Designing an antibody against an Alloprevotella DUF4369 protein

A phenylalanine on a short helix marks this site on the DUF4369 domain-containing protein from Alloprevotella. Both chains of our starting antibody Fv lean against its ring, while the heavy chain also reaches across neighboring strands. Every structure and outcome here is predicted, not measured.

Target sequence: MRVFTTLLLLLISHSINAQQPFKGKFYSKSNHITLVLDLYESSIEVPGYSFLGKMNGYMKGNSSGDLYGVWLIVTHKVQANKATLRFVNDIGADTQEVEFTINSDGTYSYKAIGKNFIKKAIGRRLESIPALLKFELIGD

Starting antibody: VH: QVQLVQSGAEVKKPGASVKVSCKASGYTFTKHFLHWVRQAPGQGLEWMGYIFPDVGFTKYNEKFKGKATMTSDTSASTAYMELSSLRSDDTAVYYCARRYRGKIVNLYWGQGTTVTVSS VL: DIVMTQSPSTLSASVGDRVTITCKASQSIGSSLAWYQQKPGKAPKLLISDASSLESGVPSRFSGSGSGTEFTLTISSLQPDDFATYFCQQAHSSPATFGQGTKLEIK

This is the structural model for those sequences.
Amino acid sequence: MRVFTTLLLLLISHSINAQQPFKGKFYSKSNHITLVLDLYESSIEVPGYSFLGKMNGYMKGNSSGDLYGVWLIVTHKVQANKATLRFVNDIGADTQEVEFTINSDGTYSYKAIGKNFIKKAIGRRLESIPALLKFELIGD
Amino acid sequence: QVQLVQSGAEVKKPGASVKVSCKASGYTFTKHFLHWVRQAPGQGLEWMGYIFPDVGFTKYNEKFKGKATMTSDTSASTAYMELSSLRSDDTAVYYCARRYRGKIVNLYWGQGTTVTVSS
Amino acid sequence: DIVMTQSPSTLSASVGDRVTITCKASQSIGSSLAWYQQKPGKAPKLLISDASSLESGVPSRFSGSGSGTEFTLTISSLQPDDFATYFCQQAHSSPATFGQGTKLEIK
Repeated sequence: MRVFTTLLLLLISHSINAQQPFKGKFYSKSNHITLVLDLYESSIEVPGYSFLGKMNGYMKGNSSGDLYGVWLIVTHKVQANKATLRFVNDIGADTQEVEFTINSDGTYSYKAIGKNFIKKAIGRRLESIPALLKFELIGD
Repeated sequence: QVQLVQSGAEVKKPGASVKVSCKASGYTFTKHFLHWVRQAPGQGLEWMGYIFPDVGFTKYNEKFKGKATMTSDTSASTAYMELSSLRSDDTAVYYCARRYRGKIVNLYWGQGTTVTVSS
Repeated sequence: DIVMTQSPSTLSASVGDRVTITCKASQSIGSSLAWYQQKPGKAPKLLISDASSLESGVPSRFSGSGSGTEFTLTISSLQPDDFATYFCQQAHSSPATFGQGTKLEIK
């Protein structure tokens, strides 16, 4: 009984890994923003924040001019093709709710919910990033 | 000014539980990680884990999983750490600490709570 | 877990002396190291973050250096207020870990 349950879980785990659409490295070309996720287990080391332990993911820009700060996932909820994420930023102590949705063409839509707290730096100013972004899966 | 004020000393018997409180003031309690660190008599410091009070997100040092439970009451700006099934080697001073914004180190510390476990 | 080893365990010195305390990590931690001062019955006080960044309000006679696996805390001219126990802490990997401490005593 336990051996059969273990084998079933292993087979299910293989299928889930092959069908884990919210696991991987995602990139927004037009905004130069990287989003690294694993919404199925806390497996992600956050660069510069390793003391926080492994998390479900983070979002950062190529530079502060692309995205100011590193945004850490502290809650997530997956429903079909949509993930609801809550990001926190330890530079400005802000939080941001985001919907991350799989599109029919295999791209992912990012939608900031409510007020948009996530910024980029232009010169010495902070400006909001677009509330709507598109991401492509680029790796594991 | 940031302050972390902890509950008073506790004397417990083996097998009992204790709940230490840490009341925060001078900052937005829900927007900062709060850490717990212990120091056994004559020994160094051990990091126990942290809580992010906004959503109750926690991470524990593996050594303290099943021993420590960290919670918070955001309406009272107070964090709690409960220690269960106390043993004599749980005798220590327990600190809450808040890290500095943008740094990965603890800048603000509570005064400490001494927990003594003896039969 | 990353083991942090301090030396010496106890250091005797006089007011005005230059003292150096070392901290070794069991693996590279880059510059993710802090130094704390602790007096009896008191909570630790942060002195230095990121190996060498002096915290606001900490006297300039304190300095830190190092990267990778070896780090030093230096007090250039020891004052009476500096007699305490000093701890290093890595914050490179979870769990965060501390050195066992160096007690700095008056000679």

That phenylalanine is Phe51. Target residues have no prefix, while antibody residues carry H: (heavy) or L: (light) and are numbered sequentially along each chain. The starting antibody is our first lead.

1. Q: H:Phe33 rests on Leu52, and H:Gly102 grazes Asp90. Is H:Phe33His + H:Gly102Leu predicted to be the better binder?
A: No, predicted far worse. The candidate cannot be placed reliably on the target. Histidine may be too polar a partner for Leu52, though the edits cannot be separated.

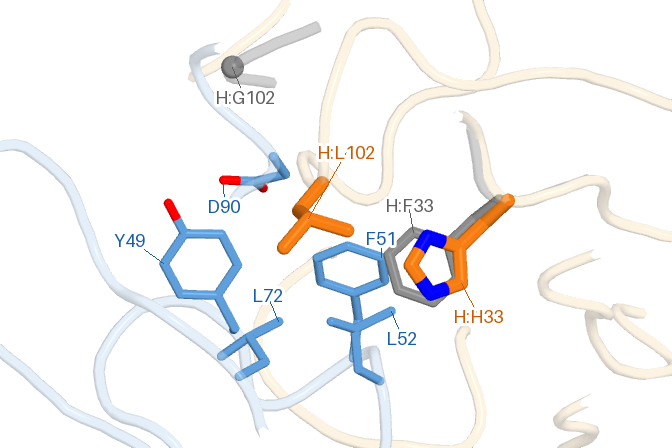
H:Phe33His and H:Gly102Leu laid onto the earlier pose, with old side chains gray, new ones orange, and target residues, including Leu52 and Asp90, blue. Each close-up shows one of several predicted models, with close polar atoms joined by dashes; the text goes by what most predictions agree on, which may be fewer bonds.

2. Q: H:Asp54 forms a salt bridge with Arg86, and H:Gly102 grazes Asp90. Does H:Asp54Glu + H:Gly102Leu cost us any binding?
A: No, it gains a great deal of predicted binding and becomes the current lead. H:Glu54 keeps the bridge and hydrogen-bonds to Thr95, plausibly through its longer reach. H:Leu102 only brushes Ile91, but either edit could contribute.

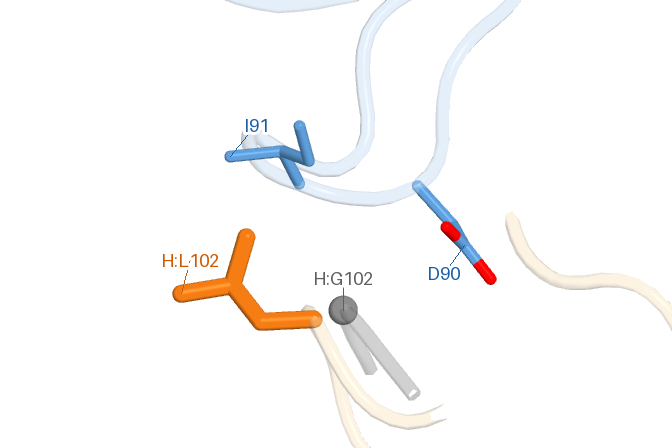
H:Gly102Leu beside target Asp90 and Ile91.

3. Q: H:Lys31 lies against Ala93 and hydrogen-bonds to Thr95, while H:Leu102 brushes Ile91. Would H:Lys31Asn + H:Leu102Gly be preferred over the current lead?
A: No, the lead is predicted to bind far better. H:Asn31 just skims Gly92 and Ala93, H:Gly102 still brushes Ile91, and H:Arg99 gains a hydrogen bond to Asp90's backbone. Asparagine may be too short to replace lysine here.

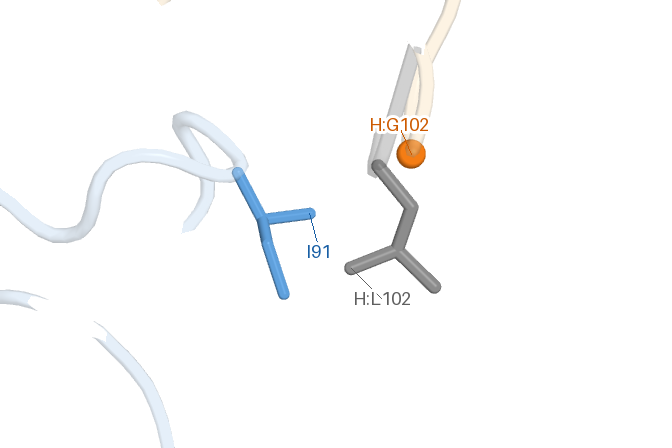
H:Leu102Gly beside target Ile91.

4. Q: H:Glu54 bonds with Arg86 and Thr95, H:Phe57 covers Met55 and Val74, and H:Lys59 hydrogen-bonds to Lys54's backbone. Is H:Glu54Leu + H:Phe57Tyr + H:Lys59Asn predicted to bind better?
A: No, predicted much worse. H:Leu54 rests on Thr95, H:Tyr57 keeps the ring's contacts, and H:Asn59 bonds to Leu52's backbone. Losing the salt bridge and the hydrogen bonds to Thr95, including H:Lys31's, probably contributes.

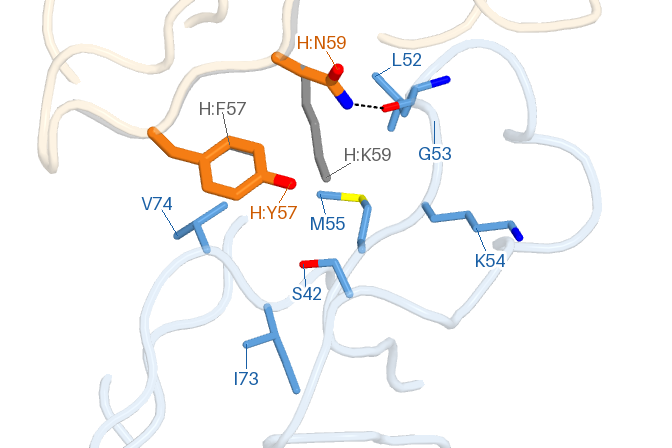
H:Phe57Tyr and H:Lys59Asn with target Leu52, Lys54, Met55 and Val74.

5. Q: H:Val55 sits against Val74 and Thr75. L:Ser94 touches Phe51 and shares a backbone hydrogen bond with Ser50. Does H:Val55Glu + L:Ser94Asp cost us anything?
A: Yes, predicted binding falls sharply. No dependable bound structure emerges. Both edits put negative charge beside nonpolar groups, where shedding water is likely to be costly.

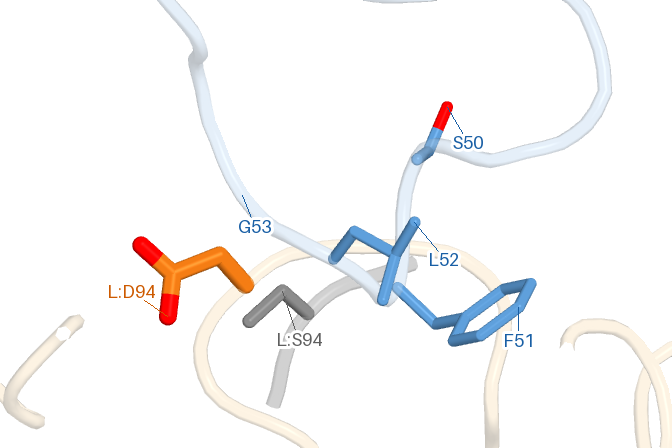
L:Ser94Asp with target Ser50, Phe51, Leu52 and Gly53.

6. Q: H:Tyr50 presses on Leu52 and hydrogen-bonds to its backbone, while L:Ser94 holds Ser50 and Phe51. Would H:Tyr50Val + L:Ser94Leu be preferred over the current lead?
A: No, the lead is expected to bind much better. The candidate's placement is uncertain. Valine cannot supply tyrosine's hydrogen bond, and leucine may crowd the helix.

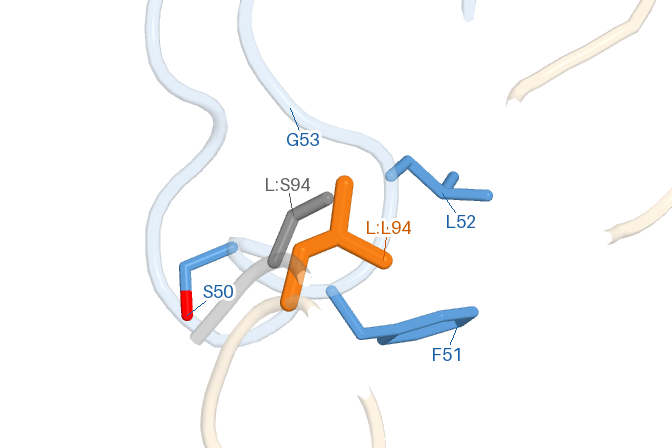
L:Ser94Leu with target Ser50 through Gly53.

7. Q: H:Val55 meets Val74 and Thr75, H:Ile104 leans on Phe51, and L:Ser93 skims Ser50 and Phe51. Is H:Val55Met + H:Ile104His + L:Ser93Gln predicted to be the better binder?
A: No, predicted far worse. The modelled complex is too uncertain to explain why, though methionine might overfill valine's space.

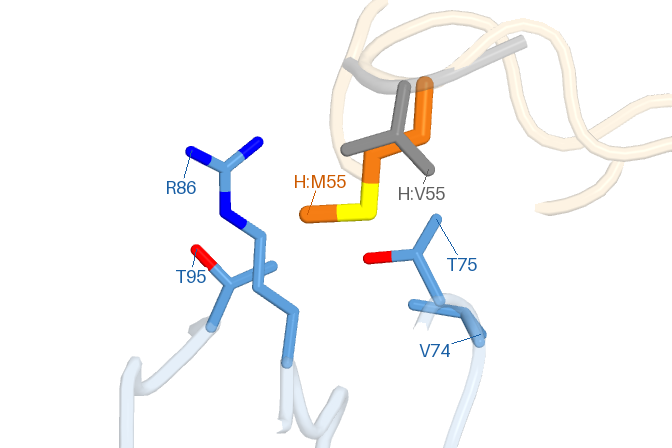
H:Val55Met with target Val74, Thr75, Arg86 and Thr95.

8. Q: H:Tyr50 grips Leu52, H:Arg101 grazes Asp90 and Ile91, and L:Ala91 just reaches Phe51. Does H:Tyr50Arg + H:Arg101Asn + L:Ala91Asn cost us binding?
A: Yes, the predicted loss is large. No trustworthy pose remains to inspect, but flexible, charged arginine seems a poor substitute for a ring against Leu52.

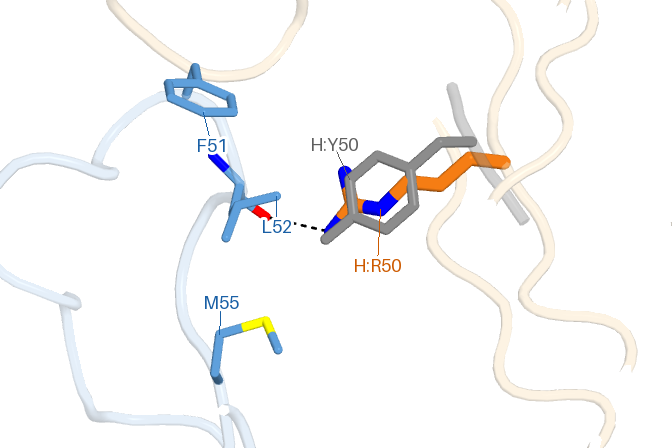
H:Tyr50Arg with target Phe51, Leu52 and Met55.

9. Q: H:Tyr50 grips Leu52, H:Arg99 lies against Phe51, and H:Leu102 brushes Ile91. Would H:Tyr50Ile + H:Arg99Tyr + H:Leu102Asp be preferred?
A: No, the current lead is computed to bind far better. The new contacts are unresolved. Isoleucine lacks tyrosine's hydroxyl, and a more negative loop might repel Asp90.

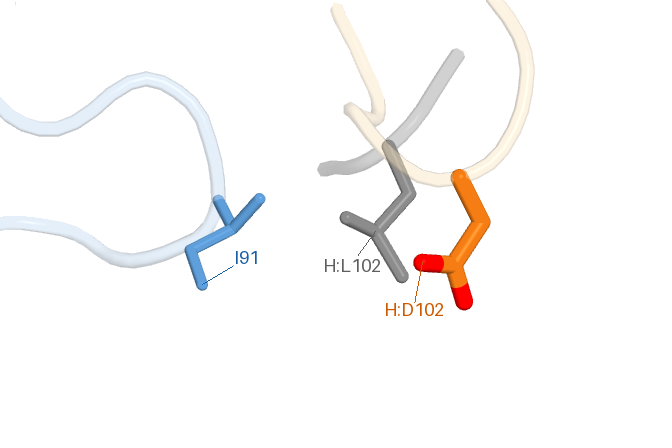
H:Leu102Asp beside target Ile91.

10. Q: H:Phe57 covers Met55 and Val74, and L:Ser94 holds Ser50 and Phe51. Is H:Phe57Trp + L:Ser94Thr predicted to bind better?
A: No, predicted much worse. L:Thr94 adds hydrogen bonds to the backbone of Phe51 and Gly53, but H:Trp57 makes only glancing contacts and H:Ile104 slips off Phe51. Extra bonds apparently cannot offset the altered packing.

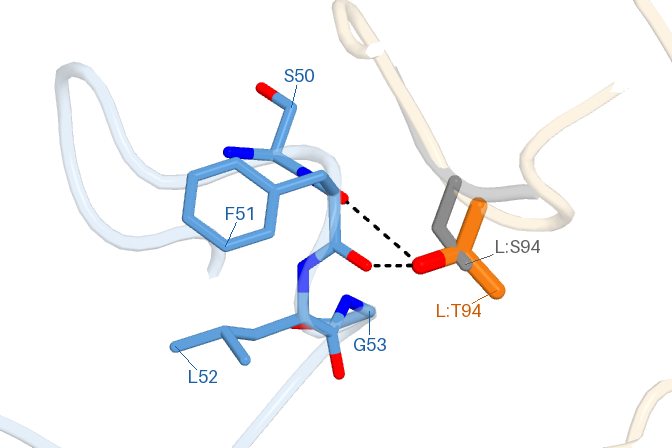
L:Ser94Thr with target Ser50 through Gly53.

11. Q: L:Ala91 just reaches Phe51, while L:His92 and L:Ser93 skim Ser50 and Phe51. Does L:Ala91Trp + L:His92Tyr + L:Ser93Arg cost us anything?
A: No, it gains predicted binding, and all three edits join the current lead. L:Trp91 settles against Phe51, L:Tyr92 bonds backbone to backbone with it, and L:Arg93 forms a salt bridge with Glu45. Meanwhile, H:Leu102 meets Leu52 and H:Ile104 leaves Phe51. Firming up a loosely engaged loop probably explains the gain.

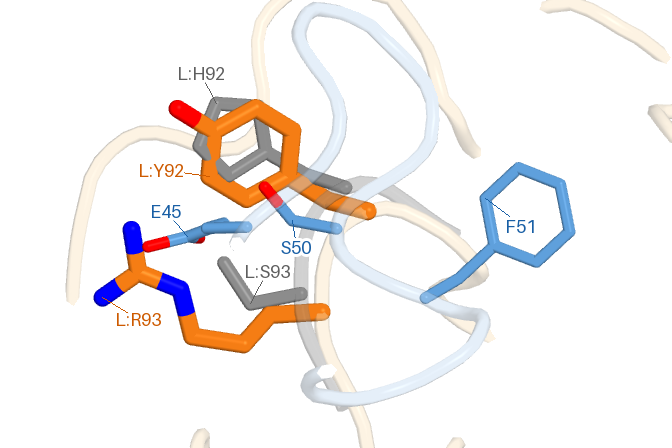
L:His92Tyr and L:Ser93Arg with target Glu45, Ser50 and Phe51.

12. Q: H:Tyr50 grips Leu52, H:Phe52 covers Val88 and Thr95, and L:Tyr92 bonds to Phe51's backbone. Would H:Tyr50Glu + H:Phe52Trp + L:Tyr92Lys be preferred over the current lead?
A: No, the lead is predicted to bind much better. The candidate finds no convincing position. Charge beside Leu52 or extra bulk over the strands could be responsible.

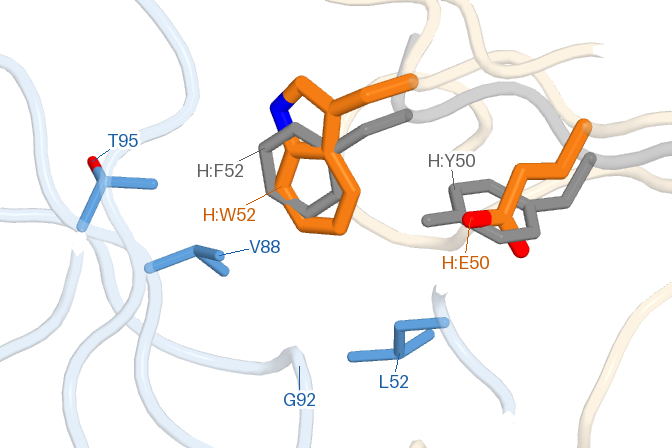
H:Tyr50Glu and H:Phe52Trp with target Leu52, Val88, Gly92 and Thr95.

13. Q: H:Leu102 now rests against Tyr49, Leu52 and Asp90, while H:Ile104 has no consistent target partner. Is H:Leu102Gly + H:Ile104Gly predicted to be the better binder?
A: Yes, predicted far better, making it the current lead. H:Gly102's backbone hydrogen-bonds to Asp90, H:His32 meets Ala93, and H:Phe33 engages Leu52 and Leu72, though L:Tyr92 loses its backbone bond. Trimming both side chains may let the heavy chain settle closer. Candidate 3 also restores H:Gly102, so its value may depend on context.

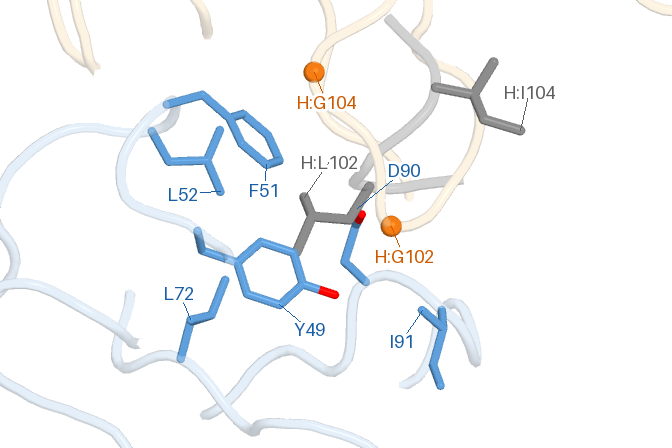
H:Leu102Gly and H:Ile104Gly with target Tyr49, Phe51, Leu52 and Asp90.

14. Q: H:Phe57 covers Met55 and Val74, and H:Gly104 grazes Phe51. Does H:Phe57Tyr + H:Gly104Lys cost us binding?
A: Yes, predicted binding drops. H:Tyr57 keeps the same partners, and H:Lys104 reaches Phe51 and bonds to Gly48's backbone. However, H:Phe33 leaves Leu52, and H:Arg101 and H:Gly102 lose their hydrogen bonds to Ile91 and Asp90, suggesting a shifted loop.

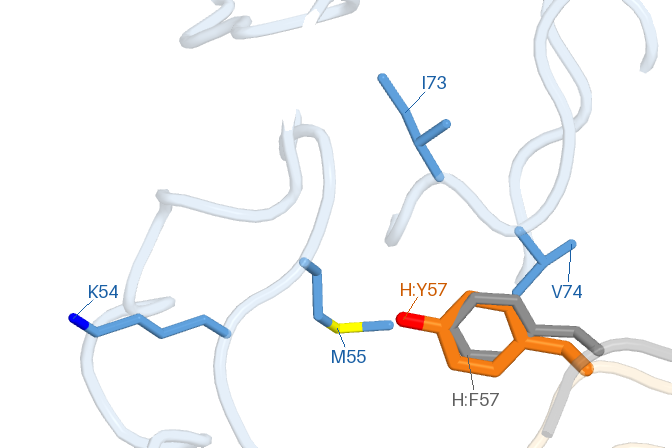
H:Phe57Tyr with target Lys54, Met55, Ile73 and Val74.

15. Q: H:Tyr50 contacts Leu52 through both ring and hydrogen bond, and H:Val55 meets Val74 and Thr75. Would H:Tyr50Phe + H:Val55Pro be preferred?
A: No, the current lead is expected to bind far better. H:Phe50 keeps the packing without the bond, H:Pro55 retains only Thr75, and the first heavy loop loses strand contacts. Both the missing hydroxyl and proline's rigid backbone could matter.

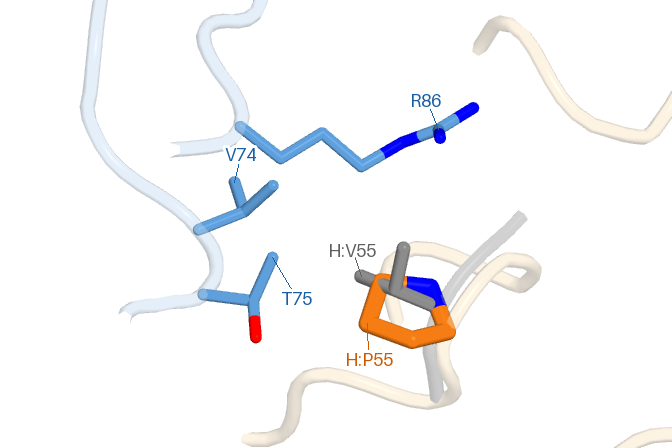
H:Val55Pro with target Val74, Thr75 and Arg86.

16. Q: H:Lys103 skims Phe51 and Asp90, and L:Ser94 holds Ser50 and Phe51. Is H:Lys103Trp + L:Ser94Ile predicted to bind better?
A: No, predicted much worse. H:Trp103 finds no lasting target contact, and L:Ile94 presses on Phe51, Leu52 and Gly53 but loses the Ser50 bond. L:Tyr92 regains its bond, yet H:Phe33 and H:Arg99 lose packing. Added bulk may push the antibody out of position.

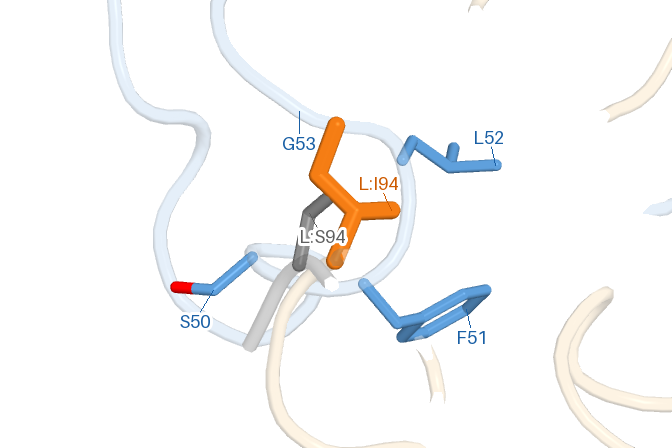
L:Ser94Ile with target Ser50 through Gly53.

The best design is candidate 13, predicted to bind far better than the start, with a confidently modelled interface. It carries H:Asp54Glu + H:Ile104Gly + L:Ala91Trp + L:His92Tyr + L:Ser93Arg.

Final antibody: VH: QVQLVQSGAEVKKPGASVKVSCKASGYTFTKHFLHWVRQAPGQGLEWMGYIFPEVGFTKYNEKFKGKATMTSDTSASTAYMELSSLRSDDTAVYYCARRYRGKGVNLYWGQGTTVTVSS VL: DIVMTQSPSTLSASVGDRVTITCKASQSIGSSLAWYQQKPGKAPKLLISDASSLESGVPSRFSGSGSGTEFTLTISSLQPDDFATYFCQQWYRSPATFGQGTKLEIK

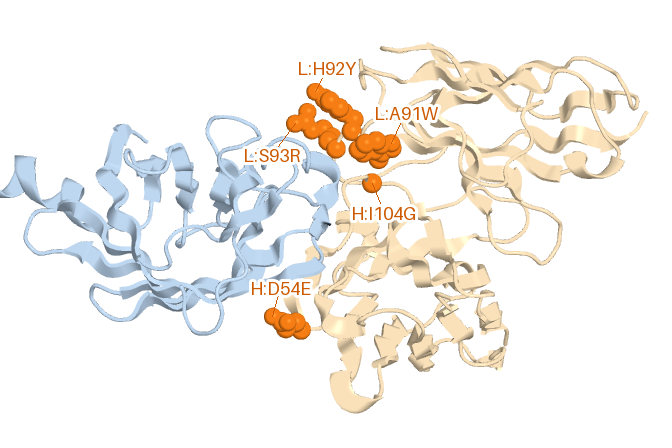
The whole final complex, with the target pale blue, the antibody pale orange, and side chains that differ from the start as orange spheres.

So what does this target want? No edit is tested alone, so each preference is an inference. Around Phe51 and Leu52, the predictions favor aromatic packing from L:Trp91, H:Phe33 and H:Tyr50, whose hydroxyl can also bond to the backbone, with small L:Ser94 alongside. Across the strands and Met55, they favor nonpolar H:Phe52, H:Val55 and H:Phe57.

The favored polar contacts use long, charged side chains: H:Glu54 with Arg86, H:Arg99 with Asp90, L:Arg93 with Glu45, and H:Lys31 with Thr95. Once the light chain covers Phe51, the predictions prefer H:Gly102 and H:Gly104 together over bulky residues.

They argue against replacing H:Tyr50, enlarging L:Ser94 or H:Phe57, and swapping compact H:Val55 for something longer, charged or rigid. Every candidate with such an edit is predicted to bind worse, even when it adds new contacts.